# Substitutions in an antibody Fv against a Fido domain-containing protein

The target was a Fido domain-containing protein from a *Candidatus* Aenigmatarchaeota archaeon. The binder was an antibody Fv, a heavy and a light variable domain. Every structure and every outcome below is a model's computed opinion of the interface; none was measured in a laboratory.

Target sequence: MNSEYIISKDQIKWINRKYGGGLRSDAEIESALHLGKGKSAFRKIAYLWRAILVGHPFTDGNKRTALITALTMLKACKIKTGKKVNENLVSGIRKIAGENVTNVNRIERLIRYAVTGD

Starting Fv: VH: QVQLQESGPGLVKPSQTLSLTCTVSGYSITSGGTWNWIRQHPGKGLEWIGYINSSGSTEYNPSLKSRVTISRDTSKNQFSLKLSSVTAADTAVYYCARDTIDSFYWGQGTLVTVSS VL: DVVMTQSPLSLPVTLGQPASISCRSSQSLLKSKAVPGFEWFQQRPGQSPRLLIYGLSDRASGVPDRFSGSGSGTDFTLKISRVEAEDVGVYYCYQDFKLPGTFGQGTKLEIK

This is the structural model for those sequences.
Amino acid sequence: MNSEYIISKDQIKWINRKYGGGLRSDAEIESALHLGKGKSAFRKIAYLWRAILVGHPFTDGNKRTALITALTMLKACKIKTGKKVNENLVSGIRKIAGENVTNVNRIERLIRYAVTGD
Amino acid sequence: QVQLQESGPGLVKPSQTLSLTCTVSGYSITSGGTWNWIRQHPGKGLEWIGYINSSGSTEYNPSLKSRVTISRDTSKNQFSLKLSSVTAADTAVYYCARDTIDSFYWGQGTLVTVSS
Amino acid sequence: DVVMTQSPLSLPVTLGQPASISCRSSQSLLKSKAVPGFEWFQQRPGQSPRLLIYGLSDRASGVPDRFSGSGSGTDFTLKISRVEAEDVGVYYCYQDFKLPGTFGQGTKLEIK
Repeated sequence: MNSEYIISKDQIKWINRKYGGGLRSDAEIESALHLGKGKSAFRKIAYLWRAILVGHPFTDGNKRTALITALTMLKACKIKTGKKVNENLVSGIRKIAGENVTNVNRIERLIRYAVTGD
Repeated sequence: QVQLQESGPGLVKPSQTLSLTCTVSGYSITSGGTWNWIRQHPGKGLEWIGYINSSGSTEYNPSLKSRVTISRDTSKNQFSLKLSSVTAADTAVYYCARDTIDSFYWGQGTLVTVSS
Repeated sequence: DVVMTQSPLSLPVTLGQPASISCRSSQSLLKSKAVPGFEWFQQRPGQSPRLLIYGLSDRASGVPDRFSGSGSGTDFTLKISRVEAEDVGVYYCYQDFKLPGTFGQGTKLEIK
């Protein structure tokens, strides 16, 4: 199914500005948005998380930007989130950043497990 | 809890440089957020001047960009505004402020009058 | 620049009655139901502004539930369901989704 486009590059940059980051390059974010066209919400988030957490498009606030981007997209898709889901997403973010996880299937699985428990 | 306090001269002569400092307590200016200057003209609305972010990068209102410099001193946890070539139109209450997604903390404001 | 236009600029209200303040942006601020960069501030007489509403409709900490925000595209509304004496002041809409950050002109709320 072709998923509705639910976040823009400019929204992601706006989220990062709130955490004091400066932009190095938005090229990987733009590529991730392109790759995510027509994909599920979880896959779209996975491409963006790879771009943000591994690609480091911002000088600061990449982890927090990745978290808020995911929460924004999940809310727009009416996927329930709460304290436990948020904590699991933070844990996944730290794993991806710490291990430099680039495999998008692994990233998507971390997001899906954080949200659904599966 | 973050607290912000503006300081600087309350009176500046035309053509001189207005210089203000915001002293921040309760949070490091390098740890996140945008650190803003905003002014309010007497009997008029609010105007965003610009910010310095936690990485030291600045953004300025294009209407003021040629006259504005925002800088910081991380050792004192302060950020500062310089506005050059002032005129009476620059008379305003100047606020410093921290902006995040779910909060926006303002200083008390300081009146700067530009007069001969 | 995104121009924010508020109406009315002066709003006399009877205590206990509802109040509504409009803000219109010169460019669309929203591409989805996720809402970045739109805020309402309240400035009581003699005080600094304070945040009332962020993200279009989320109340800031300590803001009573009689305040609500809504809107989409270019049209935004702040509502007060029952005006109290402490609500006197000037209300500003603000956006920083597209730099420069820009404020509306302000709406002065007064008790009749």

Residues are numbered sequentially along each chain. In the starting model, the Fv sat on a helical face of the target with its adjoining loops. Heavy I101 (CDR-H3) lay against target W14, K18, Y19 and I68, while heavy D99 paired its charge with target K18. Light D96 (CDR-L3) also formed a salt bridge with K18 and hydrogen-bonded to W14. Light F97 covered target D10, Q11 and W14, light L99 rested on R17, and light P36 (CDR-L1) touched Q11 and W14. Light K33 lay near target K78, which has the same charge.

Each step was applied to the baseline, the best design so far, and was kept only if the result was predicted to be better.

Step 1. The substitution was heavy G33K, in CDR-H1. Its likely effect was that binding got neither stronger nor weaker, so the baseline stayed. Heavy G33 had shared a backbone-to-backbone hydrogen bond with target K18; the lysine only grazed K18. Like charges offer no attraction, which may be why the longer side chain brought no predicted benefit.

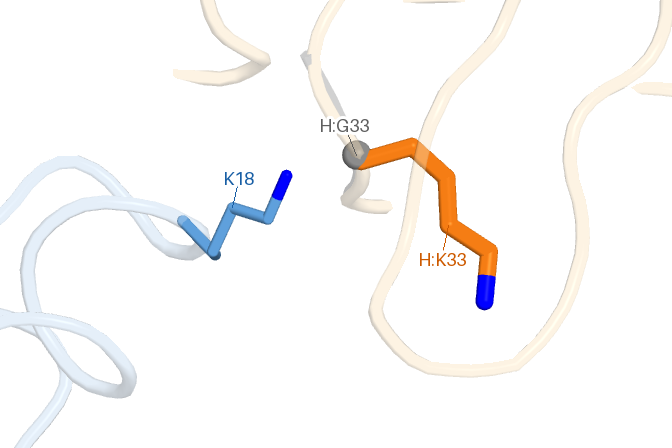
Heavy G33K with target K18, the old binder laid onto the new pose; the old side chain is gray, the new one orange and the target residue blue. In every panel, a dashed line is a polar contact in that particular model; the discussion ignores those that don't recur across predictions.

Step 2. The substitutions were heavy G33Q + light S32D + light D96F + light F97W. Carrying them, the binder was probably a far weaker one than the baseline, which was kept. The new residues could not be placed reliably, so their contacts cannot be read. Before the change, light D96 had bridged to target K18 and light F97 had covered D10, Q11 and W14. Phenylalanine has no charge to offer K18, a possible contributor among four changes.

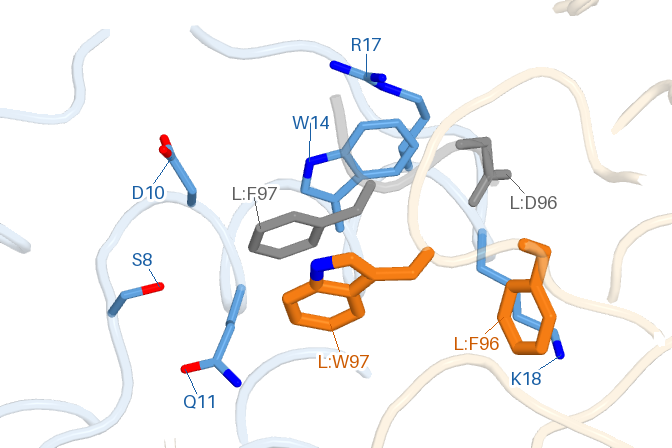
Light F97W and light D96F, with target S8, D10, Q11, W14, R17 and K18.

Step 3. The substitutions were light G37S + light D96S, in CDR-L1 and CDR-L3. Upon this pair, the complex was predicted to form less readily, and the baseline stayed. Light S37 now rested on target W14, which the glycine had only grazed. Light S96 kept a backbone hydrogen bond to R17 but lost the bond to W14 and the salt bridge with K18. Light P36 also came away from Q11 and W14, while light S32 and K33 gained contacts with I7 and I6. The uncharged serine's inability to pair with K18 may have outweighed those gains.

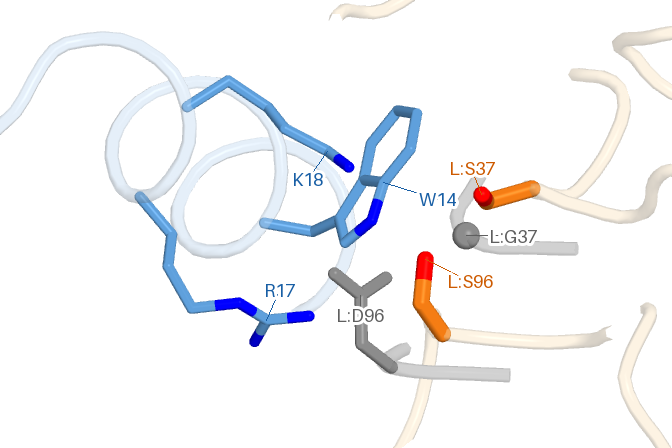
Light D96S and light G37S, with target W14, R17 and K18.

Step 4. The substitutions were heavy S57N + light P36L, in CDR-H2 and CDR-L1. Incorporating both was predicted to boost affinity, and the pair became the new baseline. Heavy S57 had made no steady contact; heavy N57 hydrogen-bonded to the backbone of target G21 and lay against it. Light L36 kept the proline's contacts with Q11 and W14 and added I15 and T72. Leucine's larger greasy surface plausibly suited this patch, but the two substitutions were not separated.

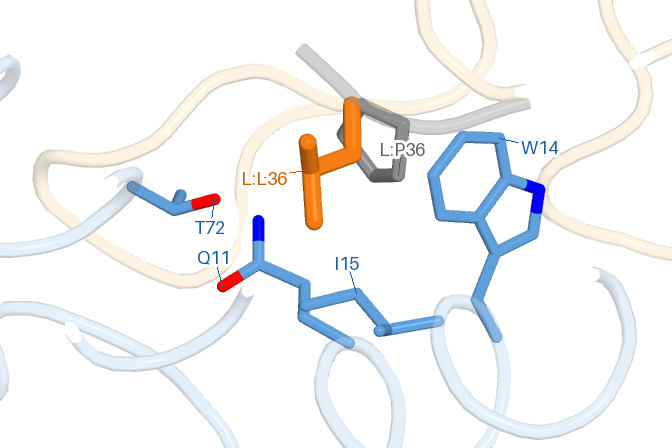
Light P36L, with target Q11, W14, I15 and T72.

Step 5. The substitutions were heavy G32D + heavy N53Y + light L36N + light L99W. Their likely effect was that binding got weaker, so the baseline stayed. Heavy D32 gained a salt bridge with target R64, and light W99 still rested on R17. Heavy Y53 reached R17 and G20 but lost the asparagine's hydrogen bond to the G20 backbone. Light N36 kept W14 alone, giving up Q11, I15 and T72. A polar asparagine is a poorer partner for a greasy patch, which may account for part of the loss.

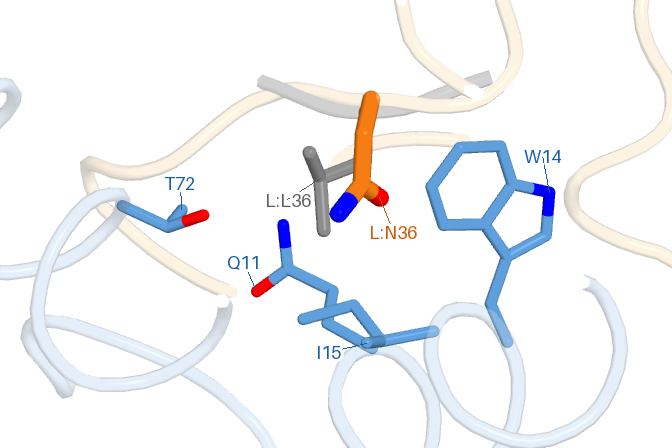
Light L36N, with target Q11, W14, I15 and T72.

Step 6. The substitutions were heavy S55F + light S32N + light G37N + light D96N. Carrying them, the binder was probably much weaker than the baseline, which was retained. Heavy F55 (CDR-H2) touched target T59 but lost the serine's hydrogen bonds to D60 and the G20 backbone. Light N32 kept its bond to Q11 but not the one to the I6 backbone, and light N37 still only grazed W14. Light N96 kept its hydrogen bonds to W14 and R17, yet the salt bridge with K18 was gone. Asparagine is close to aspartate in size but carries no charge, which may have mattered.

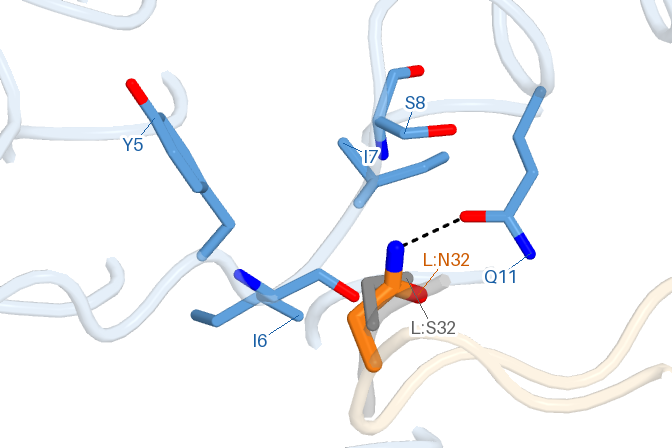
Light S32N, with target Y5, I6, I7, S8 and Q11.

Step 7. The substitutions were heavy I101D + light D96V. Upon this pair, the complex was predicted to form far less readily, and the baseline stayed. Heavy I101 had covered target W14, I15, K18, Y19 and I68; heavy D101 kept only a hydrogen bond to Y19. Light V96 retained backbone hydrogen bonds to W14 and R17 but not the K18 salt bridge. A charged side chain probably fits poorly where isoleucine met a largely greasy surface, though the shares of the two substitutions are unknown.

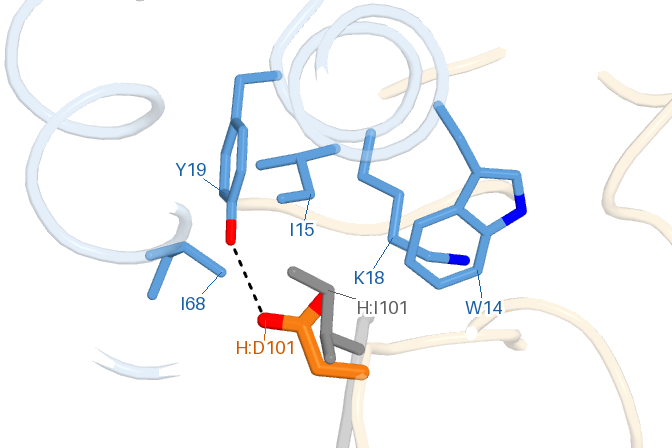
Heavy I101D, with target W14, I15, K18, Y19 and I68.

Step 8. The substitutions were heavy N57S + heavy I101Y + light K33S + light L36P. Incorporating all four was predicted to reduce affinity, and the baseline was kept. Heavy S57 lost the contact with target G21. Heavy Y101 still rested on W14 and I68 but left I15, K18 and Y19. Light S33 gave up its backbone bonds to Y5 and I6, and light P36 merely grazed Q11 and W14. The smaller greasy surface of proline may have contributed, but nothing here isolates it.

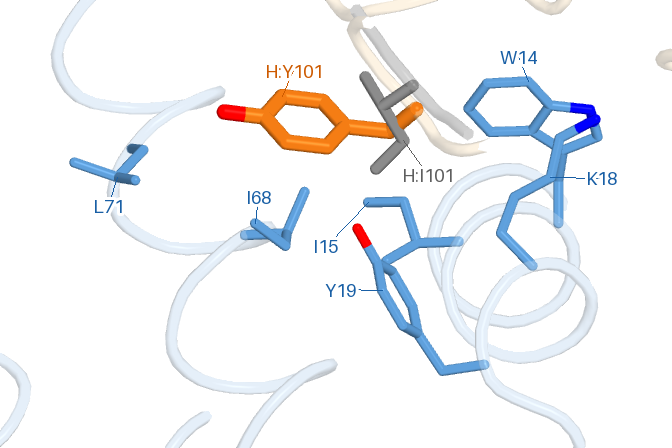
Heavy I101Y, with target W14, I15, K18, Y19, I68 and L71.

Step 9. The substitutions were heavy S31Y + light D96M. Their likely effect was that binding got weaker, so the baseline stayed. Heavy Y31 (CDR-H1) kept the backbone hydrogen bond to target R64 that the serine had made. Light M96 kept its backbone bonds to W14 and R17 but lost the side chain's contacts with W14 and the salt bridge with K18. Methionine is uncharged, which plausibly explains at least part of the decline.

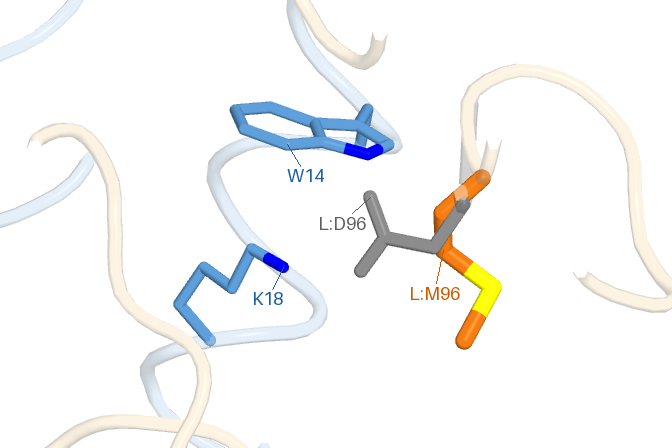
Light D96M, with target W14 and K18.

Step 10. The substitution was light G37D, alone. Carrying it, the binder was probably far weaker than the baseline, which was retained. The glycine had only grazed target W14; the aspartate rested against it. Meanwhile light S32 and K33 lost contacts with Y5, and light D96 no longer lay on W14. These modest shifts do not fully explain so large a predicted drop. The position may simply tolerate side chains poorly.

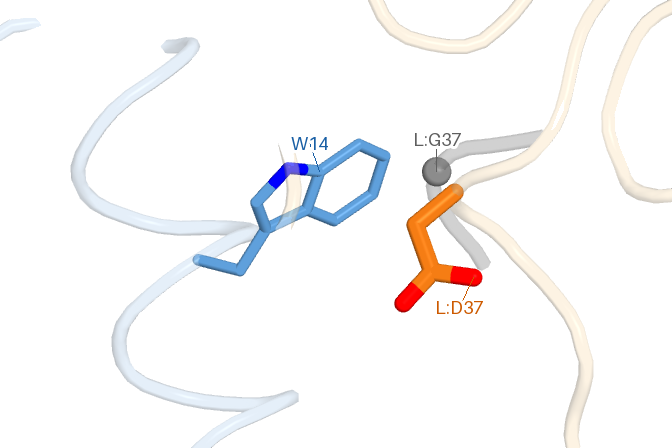
Light G37D, with target W14.

Step 11. The substitution was heavy T34E, alone, in CDR-H1. Upon it, the complex was predicted to form more readily, and this design became the new baseline. Heavy T34 had rested on target K18. Heavy E34 kept that contact and added salt bridges with both R17 and K18, while light D96 also gained one with R17. A backbone bond between light K33 and target Y5 was lost. A negative side chain beside two positive ones is a natural match, and here no other substitution shared the credit.

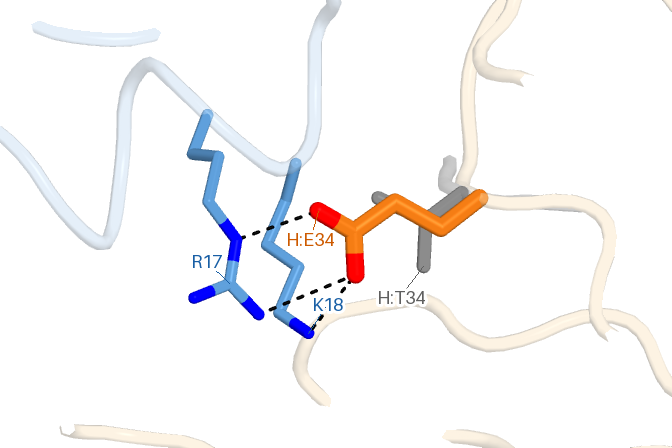
Heavy T34E, with target R17 and K18.

Step 12. The substitutions were heavy S55G + heavy D99S + light A34I + light F97L. Incorporating all four was predicted to boost affinity, and they were carried forward as the new baseline. Heavy G55 gave up a hydrogen bond to the target G20 backbone, and heavy S99 replaced the aspartate's salt bridge with K18 by a hydrogen bond. Light I34 gained I6, T72 and A76, and light L97 held the same D10, Q11 and W14 contacts as phenylalanine. Heavy N53 gained bonds to the R17 and G21 backbones, while light S32 lost several contacts. Isoleucine's added greasy surface is a plausible contributor, not a proven one.

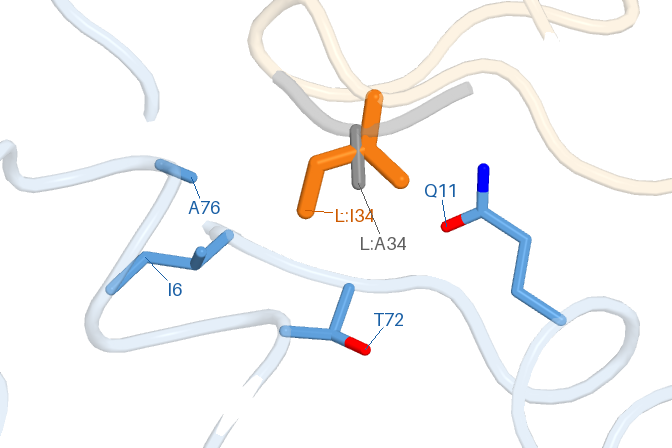
Light A34I, with target I6, Q11, T72 and A76.

Step 13. The substitutions were heavy I101W + light G37L. Their likely effect was that binding got much weaker, so the baseline stayed. Heavy W101 kept target W14, Y19 and I68 but lost K18. Light L37 rested on W14, previously only grazed. Elsewhere, heavy N53 lost its bonds to the R17 and G21 backbones, and heavy E34 no longer lay against R17. Tryptophan's bulk may have disturbed the fit, although the leucine could equally be responsible.

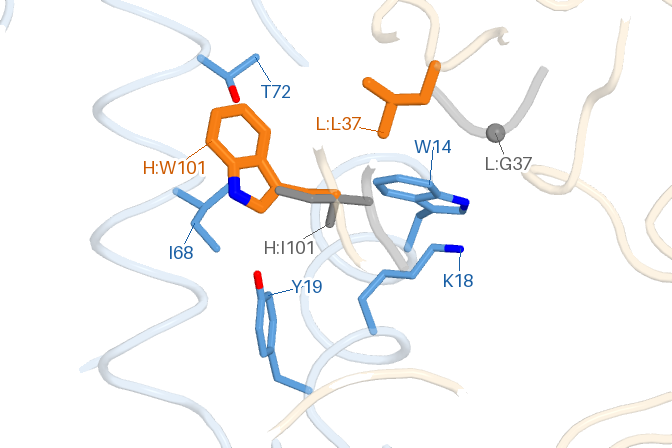
Heavy I101W and light G37L, with target W14, K18, Y19, I68 and T72.

Step 14. The substitutions were light G37Y + light L99F. Carrying both, the binder was probably far weaker than the baseline, which was kept. Light Y37 rested on target Q11 and W14, more contact than the glycine had made. Light F99, however, lost the leucine's steady hold on R17, and light K31 came away from I7 and S8. The added aromatic contact evidently did not compensate in the prediction; the contacts do not show which substitution did more harm.

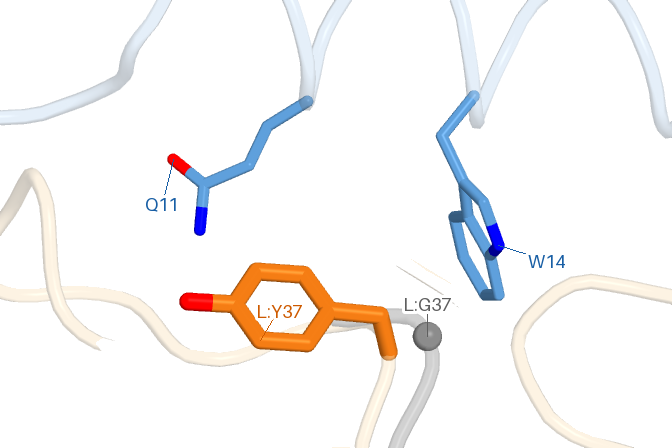
Light G37Y, with target Q11 and W14.

Step 15. The substitutions were heavy G33D + heavy S54L + light L97V + light L99K. Upon these four, the complex was predicted to form far less readily, and the baseline stayed. Heavy D33 kept the backbone bond with target K18, and heavy L54 rested on Y19 and G20, which serine had grazed. Light V97 lost D10 and Q11, light K99 barely met R17, and heavy N53 lost its bonds to the R17 and G21 backbones. Lysine shares R17's positive charge, a possible part of the problem.

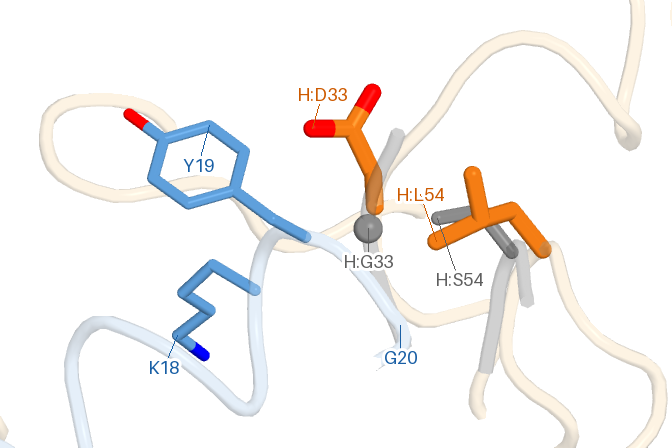
Heavy S54L and heavy G33D, with target K18, Y19 and G20.

The best design overall was the one from step 12. It carried heavy T34E + S55G + S57N + D99S and light A34I + P36L + F97L, and was predicted to bind far better than the starting Fv.

Final Fv: VH: QVQLQESGPGLVKPSQTLSLTCTVSGYSITSGGEWNWIRQHPGKGLEWIGYINSGGNTEYNPSLKSRVTISRDTSKNQFSLKLSSVTAADTAVYYCARSTIDSFYWGQGTLVTVSS VL: DVVMTQSPLSLPVTLGQPASISCRSSQSLLKSKIVLGFEWFQQRPGQSPRLLIYGLSDRASGVPDRFSGSGSGTDFTLKISRVEAEDVGVYYCYQDLKLPGTFGQGTKLEIK

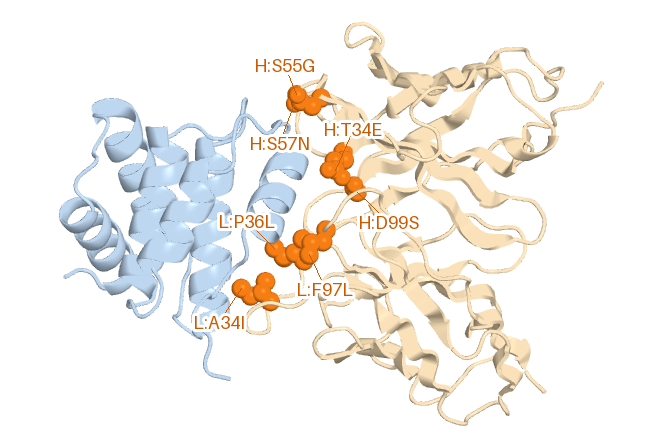
The whole final complex, with the target in pale blue, the binder in pale orange and the side chains that differ from the start as orange spheres.

What this target wants from a binder, as far as the predictions go, is negative charge beside R17 and K18 and a greasy surface over W14 and its neighbors. The clearest lesson is an acid at heavy 34, since T34E was tested alone. An acid at light 96 also seems favored: phenylalanine, serine, asparagine, valine and methionine all appeared in weaker designs, though always with other substitutions. Heavy 99 managed with serine, in a design where E34 already engaged K18.

For the greasy surface, the predictions favor isoleucine at heavy 101, where aspartate, tyrosine and tryptophan each accompanied a loss. They also favor leucine at light 36, with isoleucine at light 34 and leucine at light 97 supported only as part of a group. Leucine at light 99 is best left in place over R17. In CDR-H2, asparagines at heavy 53 and 57 suit the backbone around G20 and G21, with the same caution about grouped changes.

The main thing to avoid is a side chain at light 37. Aspartate there was predicted to be harmful on its own, and serine, asparagine, leucine and tyrosine all sat in weaker designs, even when they touched W14 more. More contact at one position was therefore no guarantee of a better predicted binder.